# Minibinder substitutions against an archaeal TfoX family protein

The target was a TfoX family protein from Archaea, or possibly one domain of it.

Target sequence: MADVAELKAALVAALSPLDGITWKRMFGCDAVFYNDMIFALVWKEGRLGLKYTEPEDFAERMAHSGSDRWSPGGRTTKHWILIPSSVAESTSQLSGWASIAHATIL

Starting minibinder: DEDEEEAMRDTFLAAFAMLVSTEEENEDSEERRRDRELFMAIFKLFSRAPRRKRKLIFKAFLRIFADQ

Predicted complex (target, then binder):
Amino acid sequence: MADVAELKAALVAALSPLDGITWKRMFGCDAVFYNDMIFALVWKEGRLGLKYTEPEDFAERMAHSGSDRWSPGGRTTKHWILIPSSVAESTSQLSGWASIAHATIL
Amino acid sequence: DEDEEEAMRDTFLAAFAMLVSTEEENEDSEERRRDRELFMAIFKLFSRAPRRKRKLIFKAFLRIFADQ
């Protein structure tokens, strides 16, 4: 049973061209940081989360079929999207989505 | 400077969401209770600190919770 492990491996591959990435575990979740700020995570329900602080980036990603607001414990987060499974399964699409999230982290 | 502070707060909020969501599984409830208490103490310290000290407190938070 490697759904989470497969998703982590996909995210590792998608992030490999990006500079300054660090991986850390927080409360049982794998999380990705740039400049000490989290921007990606492997969520426990077999989904990948990405952070988009720019409203146009957020709106464009949320318009994609299969995107959900990350709403852990029933509290909807301001900047976090659980990305579509179809995006997570495509290395090229995941790389594009992750690069935009990475580019907006200050 | 305001953007950096918002980013630090968002990181705290994402971490809290992860913490409370794993507490619902209850496998390590005593450890999770200690984590919640420590998390809240550090976040309160961050919120009350002068702006110059907030980044130092944030880095301590990461060392405590993000390198384990």
């Amino acid at each position: 049973m490697a759904d989470v492990a497969e998703l982590k491996a996909a995210l590792v591959a998608a992030l490999s061209p990006l500079d300054g990435i660090t991986w850390k575990r927080m409360f049982g979740c794998d999380a990705v940081f740039y400049n000490d700020m989290i921007f990606a995570l492997v969520w426990k329900e077999g989904r990948l989360g990405l952070k988009y602080t720019e409203p146009e980036d957020f709106a464009e990603r949320m318009a994609h079929s299969g995107s959900d607001r990350w709403s852990p414990g029933g509290r909807t987060t301001k900047h976090w999207i659980l990305i579509p499974s179809s995006v997570a399964e495509s290395t090229s699409q995941l790389s594009g989505w992750a690069s935009i999230a990475h580019a907006t982290i200050l | 400077d305001e953007d950096e502070e918002e980013a630090m707060r968002d990181t705290f909020l994402a971490a809290f969401a992860m913490l409370v969501s794993t507490e619902e599984e209850n496998e390590d409830s005593e450890e999770r209770r200690r984590d919640r208490e420590l998390f809240m103490a550090i976040f309160k310290l961050f919120s009350r600190a002068p702006r110059r000290k907030r980044k130092l407190i944030f880095k301590a938070f990461l060392r405590i919770f993000a390198d384990q």

All structures and binding outcomes here were predicted computationally, not measured.

## The binder's C-terminal end and first helix

The first candidate combined E25K, A66N and Q68L, which were predicted to be strongly detrimental to binding. Lys25 and Leu68 lost the faint contacts their predecessors made with target Lys44 and Arg25. Asn66 kept target Lys24 but left Met26, and binder Ala14 left target Trp80. Placing a lysine near Lys44 may have added charge repulsion. The starting design remained the reference, meaning the best design so far.

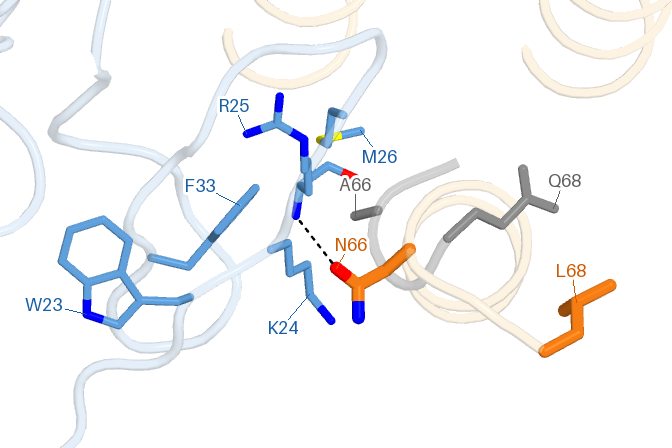
A66N and Q68L near target Lys24, Arg25 and Met26, with old side chains gray, new ones orange and target residues blue. The close-ups each come from a single predicted structure, whose polar contacts are dashed; the text counts only contacts that most of the models share.

The A15T, T22I, F65E variant was predicted to lose much of its affinity and was dropped. Thr15 added a contact with target Phe27, and Ile22 preserved one. Glu65, however, lay against target Met26 instead of Phe27, while binder Met18, Phe61 and Ala66 each lost packing. A carboxylate probably suited this nonpolar patch less than an aromatic ring did.

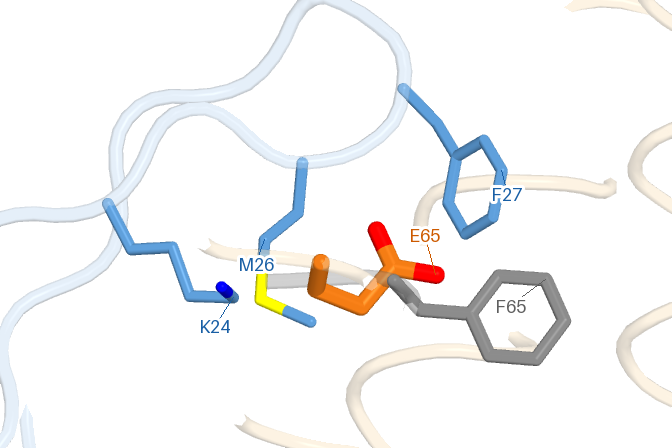
F65E beside target Met26 and Phe27.

D10E with Q68R left the binder's predicted potency about equal, so the reference stood. Glu10 still packed against target Lys51 but lacked the aspartate's salt bridge to it and hydrogen bond to Trp80. Arg68, like the glutamine, only grazed target Arg25. Those polar bonds therefore seemed dispensable here.

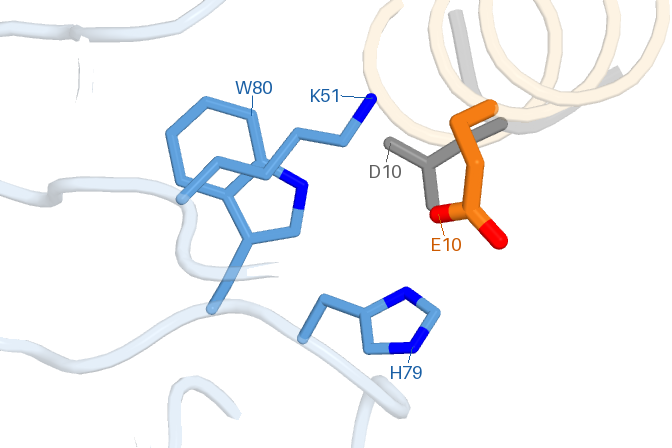
D10E among target Lys51, His79 and Trp80.

For binding, E25N, R32P and F61N together were modelled as highly detrimental and were discarded. No reliable bound arrangement emerged. Asn61 removed a ring that had rested on target Met26. Binder Arg32 had no stable target contact, but proline lacks a backbone NH and could have disrupted the second helix there.

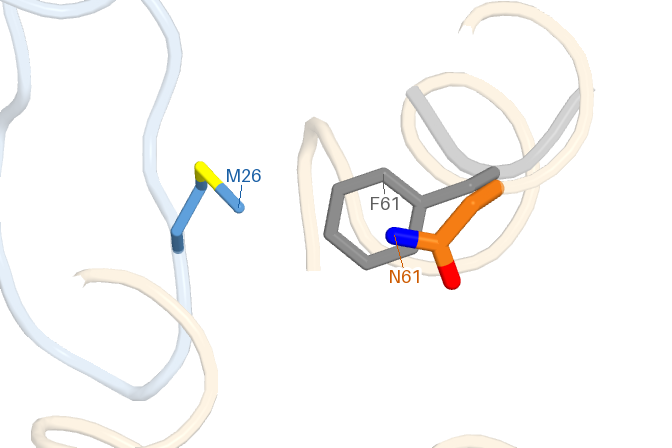
F61N beside target Met26.

The candidate carrying D3E, A7W and A66V was expected to lose affinity sharply and was not kept. The original residues had packed on target Leu106, on Met37, and on Lys24 and Met26, respectively. The variant could not be placed with confidence, so crowding by the bulky Trp7 was only a possible explanation.

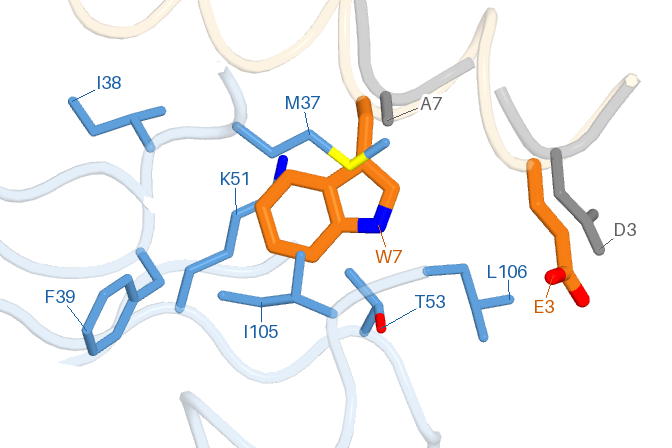
A7W and D3E near target Met37, Ile38 and Leu106.

## The first helix and its flanking contacts

D10E, A15M and S21A rendered the binder less potent in the model, and the reference was unchanged. Glu10 held the salt bridge to target Lys51 and hydrogen-bonded to His79 instead of Trp80. Met15 reached target Phe27 as well as Met26. Ala21 traded packing on target Lys44 for Pro72, keeping its backbone bond to Lys44. Binder Phe61 lost target Met26, perhaps displaced by the longer Met15, and the salt bridge from binder Glu6 to target Lys78 disappeared.

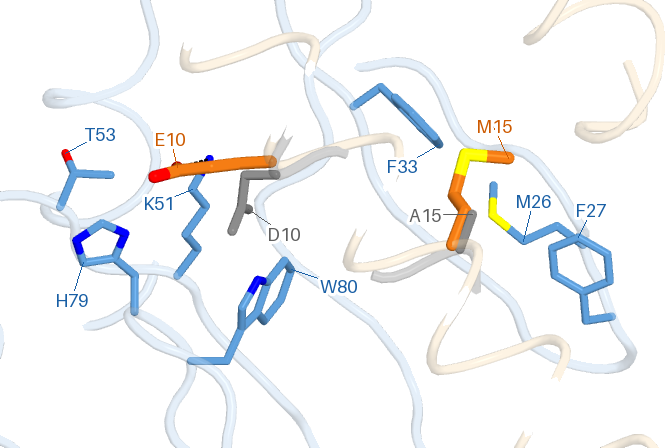
D10E and A15M with target Lys51, His79, Met26 and Phe27.

A17G with L19M was predicted to be beneficial for binding, and this candidate became the reference. Ala17 had packed on target Trp70 and Pro72, whereas Gly17 only brushed Trp43 and Pro72. Met19 took over the leucine's contact with target Phe27. Binder Ser21 gained a hydrogen bond to the backbone of target Gly73, although Glu6 lost its salt bridge. Removing the methyl group may have let the helix settle differently, but neither substitution was tested alone.

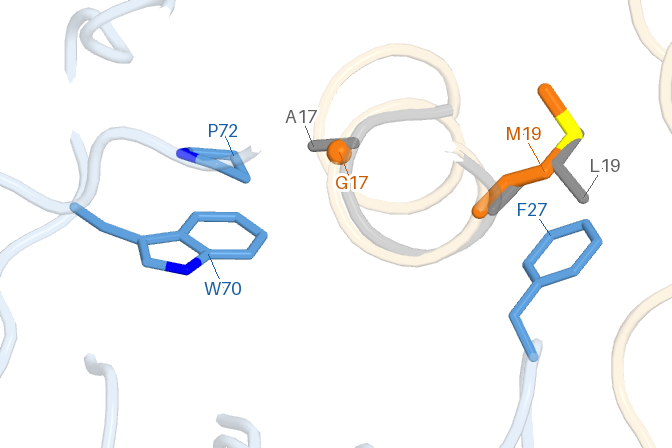
A17G and L19M near target Trp70, Pro72 and Phe27.

The D3R, D10E, A66E variant was predicted to gain affinity, and all three substitutions were carried forward. Glu66 gave up alanine's packing on target Met26 but formed a salt bridge with Lys24, against which binder Leu62 now also packed. Glu10 kept target Lys51 and added a hydrogen bond to His79. Arg3 lightly touched target Glu54 and Leu106, where Asp3 no longer had a steady partner. Better charge pairing plausibly outweighed the packing that binder Ala15 and Met18 lost on target Met26.

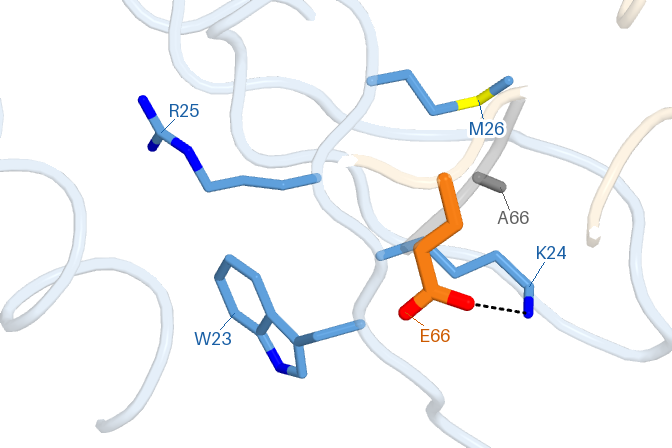
A66E beside target Lys24, Arg25 and Met26.

A15V, G17A and K55R made the binder about as potent as the reference in the prediction and were not adopted. Val15 packed more fully on target Met26 and Phe27, and Ala17 recovered Trp70 and Pro72. Arg55, replacing a lysine with no steady contact, paired with target Asp36 and bonded to the Asn35 backbone. Binder Phe61 lost target Met26, as it had alongside other enlargements at position 15, which may have offset these additions.

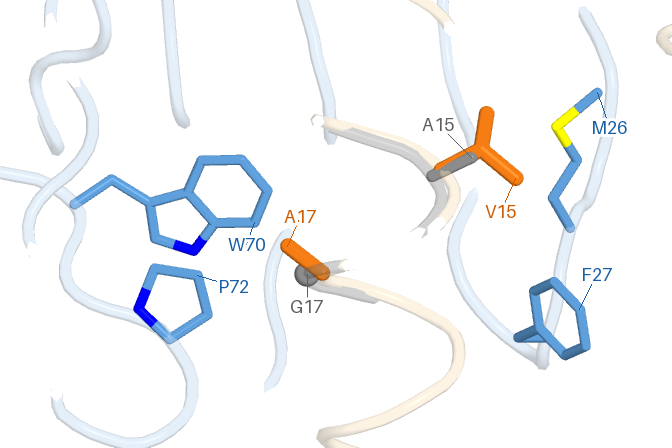
G17A and A15V with target Trp70, Pro72, Met26 and Phe27.

## The binder's N-terminus and third helix

For binding to the target, R3Y, E4A and F61Y were computed to be severely detrimental and were rejected. Tyr3 hydrogen-bonded to the backbone of target Thr104, replacing arginine's light contacts with Glu54 and Leu106. Ala4 still grazed target Met37 but no longer Leu106. Tyr61 scarcely reached target Met26, possibly because its hydroxyl fitted poorly in nonpolar surroundings. These modest shifts did not fully explain so large a drop.

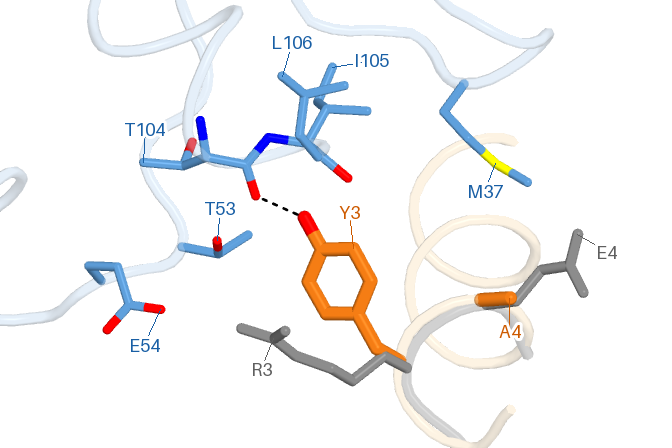
R3Y and E4A near target Glu54, Thr104, Leu106 and Met37.

The E24R, E25D, K59V variant was expected to keep roughly the reference's affinity and did not replace it. Asp25 lost the salt bridge that Glu25 now made with target Lys44, and Val59 lost the one to target Asp36. Arg24 added only a glancing touch on target Phe27. Such salt bridges may contribute little when water competes for the charges.

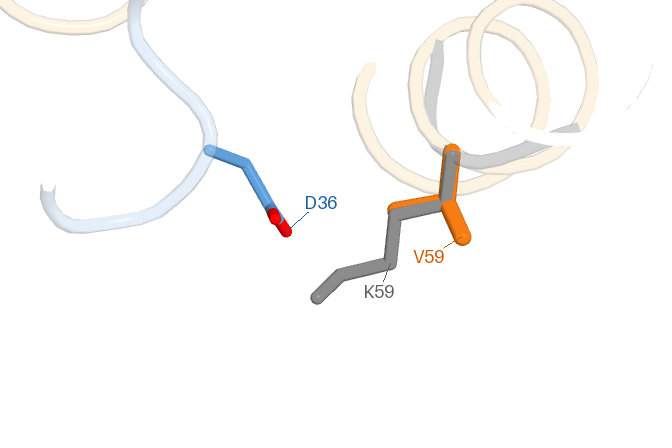
K59V beside target Asp36.

V20H, F61M and L62H left the binder equally potent, by prediction, and the reference stayed. His20 packed on target Pro72 and Gly73, while Met61 loosened the contact with Met26. His62 kept the leucine's packing on target Phe33 and Asp36, reached Met26, and hydrogen-bonded to Lys24 and the Asp36 backbone. Binder Met18 exchanged target Phe27 for Met26, Ala31 and Leu41, but Ser21 and Lys59 lost bonds to target Lys44 and Asp36. Gains and losses apparently balanced.

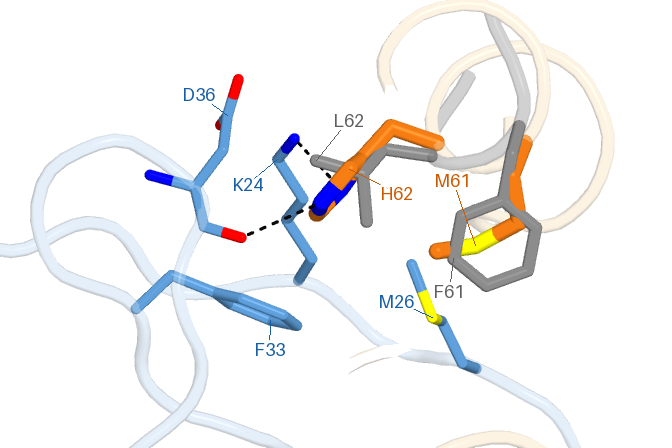
L62H and F61M among target Lys24, Met26, Phe33 and Asp36.

## Around target Met37, Trp43 and Lys44

A7L, S21G and E25A were modelled as beneficial for binding and entered the reference together. Leu7 extended alanine's packing on target Met37 to Ile105. Gly21 kept the backbone bond to target Lys44 but gave up serine's contacts with Trp43 and Gly73, and Ala25 shed the Lys44 salt bridge. Binder Met18 gained target Met26 and Leu41, and Thr22 gained Trp43, although Ala14 lost Trp70 and Leu62 lost Phe33. The smaller residue at 21 may have let the helix seat its nonpolar side chains more deeply.

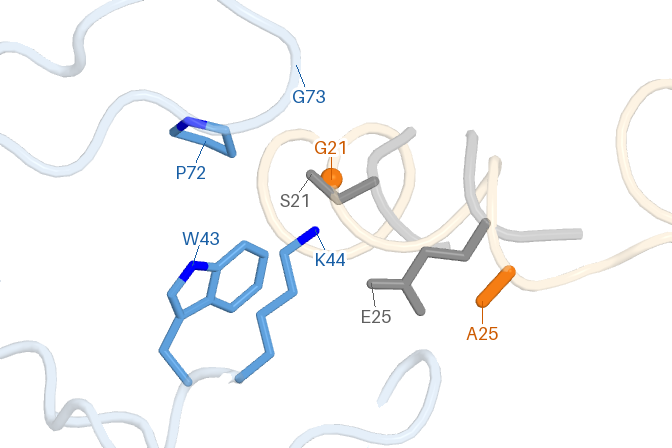
S21G and E25A near target Trp43, Lys44 and Gly73.

The E4Q, E10Q, F58Y variant was predicted to hold about the same affinity and was not retained. Gln4 grazed target Met37 as before. Gln10 replaced the salt bridge to target Lys51 with a hydrogen bond and lost His79. Tyr58 preserved packing on target Asp36 and Met37 and added a bond to the Asp36 backbone. Position 10 seemed to tolerate a neutral polar group, unless Tyr58 was compensating.

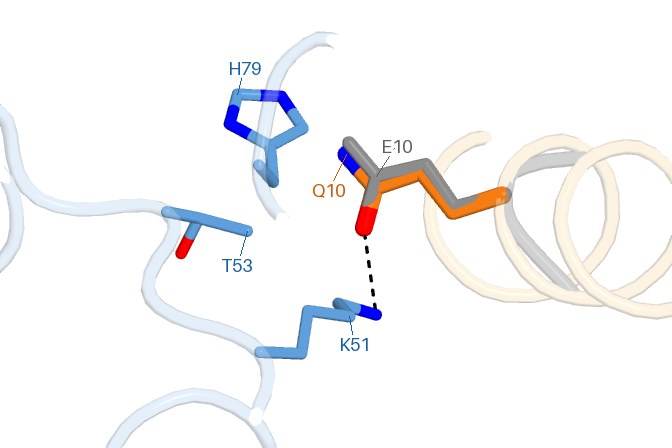
E10Q beside target Lys51 and His79.

E4K, G21V and D67Q rendered the binder less potent in the calculation and were set aside. Lys4 remained marginal to target Met37. Gln67 kept the aspartate's bonds to the backbone of target Arg25, Phe27 and Gly28, and added packing on Phe27. Val21 packed on target Trp43, Lys44 and Pro72 but lost the backbone bond to Lys44. The recently gained contacts of binder Met18 and Thr22 vanished too, suggesting that the branched valine propped the helix away.

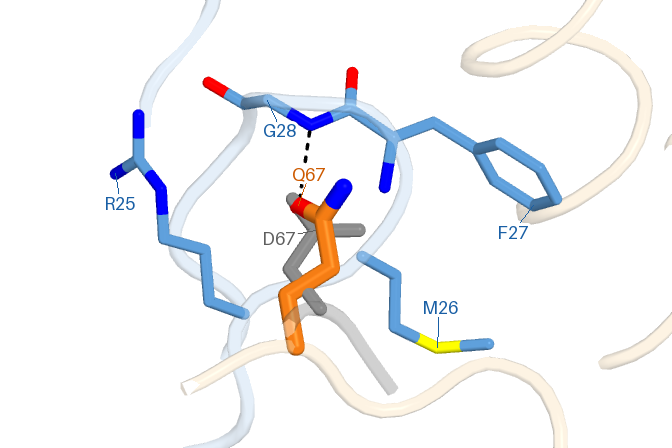
D67Q along target Arg25, Met26, Phe27 and Gly28.

## The surface around target Met26 and Phe27

For binding, A15G, M18D and F61L were predicted to be very detrimental and were discarded. The complex had no dependable geometry. Binder Met18 had nestled among target Met26, Phe27, Cys29, Ala31, Leu41 and Trp70, where a short, charged aspartate would be costly to bury. Gly15 could also have weakened the helix, and Leu61 removed the ring against target Met26.

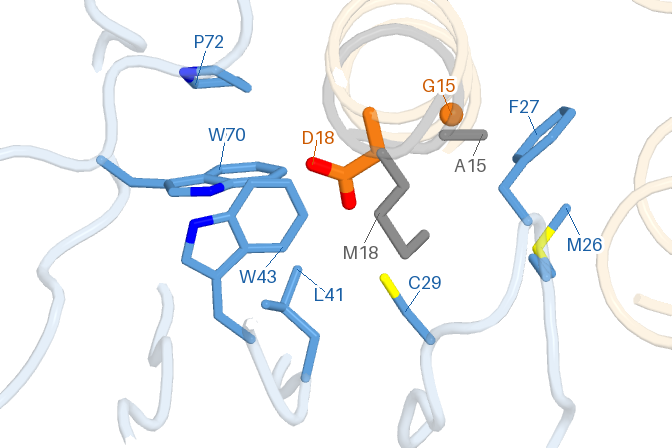
M18D and A15G near target Met26, Phe27, Leu41 and Trp70, with the variant laid onto the reference's pose.

The M18R, L62Y, F65M variant was expected to suffer a large loss of affinity and was also dropped. Again no binding mode was convincing. Arginine had the length for the Met18 pocket but would have brought a charge into it. Leu62 had packed on target Lys24 and Asp36, and Phe65 on Phe27, so their replacements could have shared the blame.

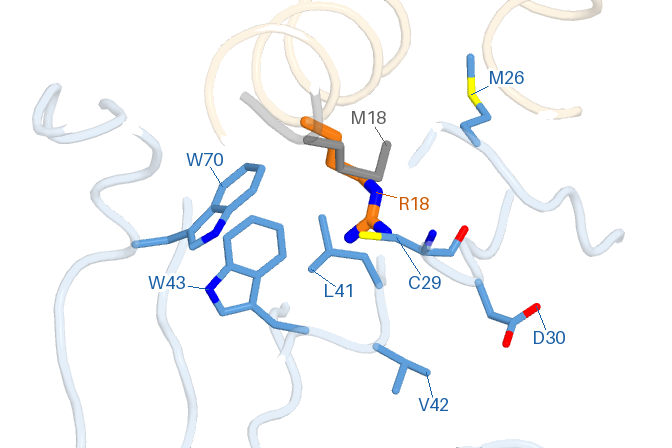
M18R near target Met26, Cys29, Leu41 and Trp70, with the variant laid onto the reference's pose.

L62I with F65E made the binder less potent in the model, leaving the reference in place. Ile62 preserved the leucine's contacts with target Lys24 and Asp36. Glu65 again lay on target Met26 instead of Phe27. Binder Phe39 picked up Phe27, but Glu66 lost packing on target Lys24, and Asp67 lost its packing and backbone bond with Arg25. Phe65 therefore seemed to help position the binder's tail.

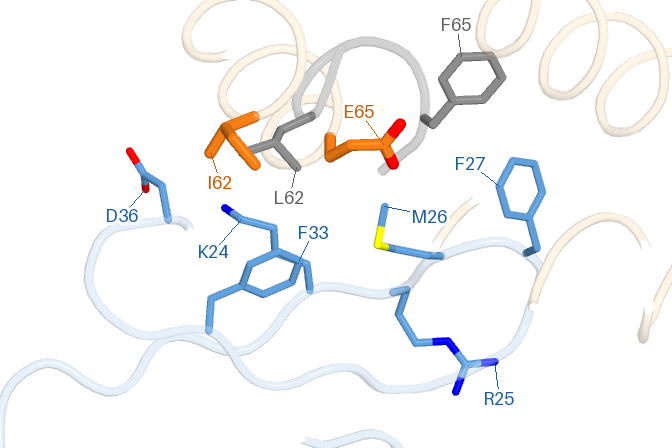
L62I and F65E near target Lys24, Arg25, Phe27 and Asp36.

## What the target wants from a binder

The best design was the reference established by A7L, S21G and E25A, which also carried D3R, D10E, A17G, L19M and A66E. It was predicted to bind far better than the start, with a confidently modelled interface.

Final sequence: DEREEELMRETFLAAFGMMVGTEEANEDSEERRRDRELFMAIFKLFSRAPRRKRKLIFKAFLRIFEDQ

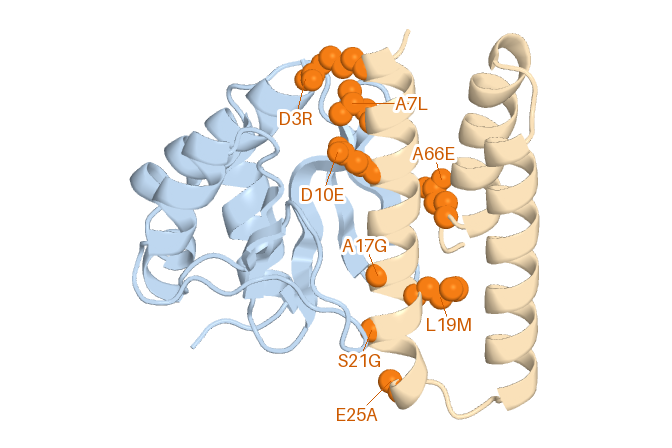
The final complex, with the target pale blue, the binder pale orange and side chains differing from the start as orange spheres.

The predictions favored a nonpolar center. Binder Met18 filled the pocket lined by target Met26, Phe27, Leu41 and Trp70, while Met19, Phe61 and Phe65 covered Phe27 and Met26. Binder Leu7, Met8 and Phe58 gathered around target Met37, and Thr11 and Ala14 met Ile38. Small residues suited binder positions 17 and 21, with Gly21 bonding through its backbone to target Lys44 and Thr22 resting on Trp43.

Around that center, the predictions favored Glu66 opposite target Lys24, an acid or amide at binder position 10 opposite Lys51, and Asp67 bonding to the target backbone from Arg25 to Gly28. Salt bridges from binder positions 25 and 59 appeared optional.

The predictions disfavored candidates with charge at binder positions 18 or 65, polar groups at 61, tryptophan at 7, valine at 21 or proline in the second helix. Because every candidate combined substitutions, these preferences for individual positions remained inferences.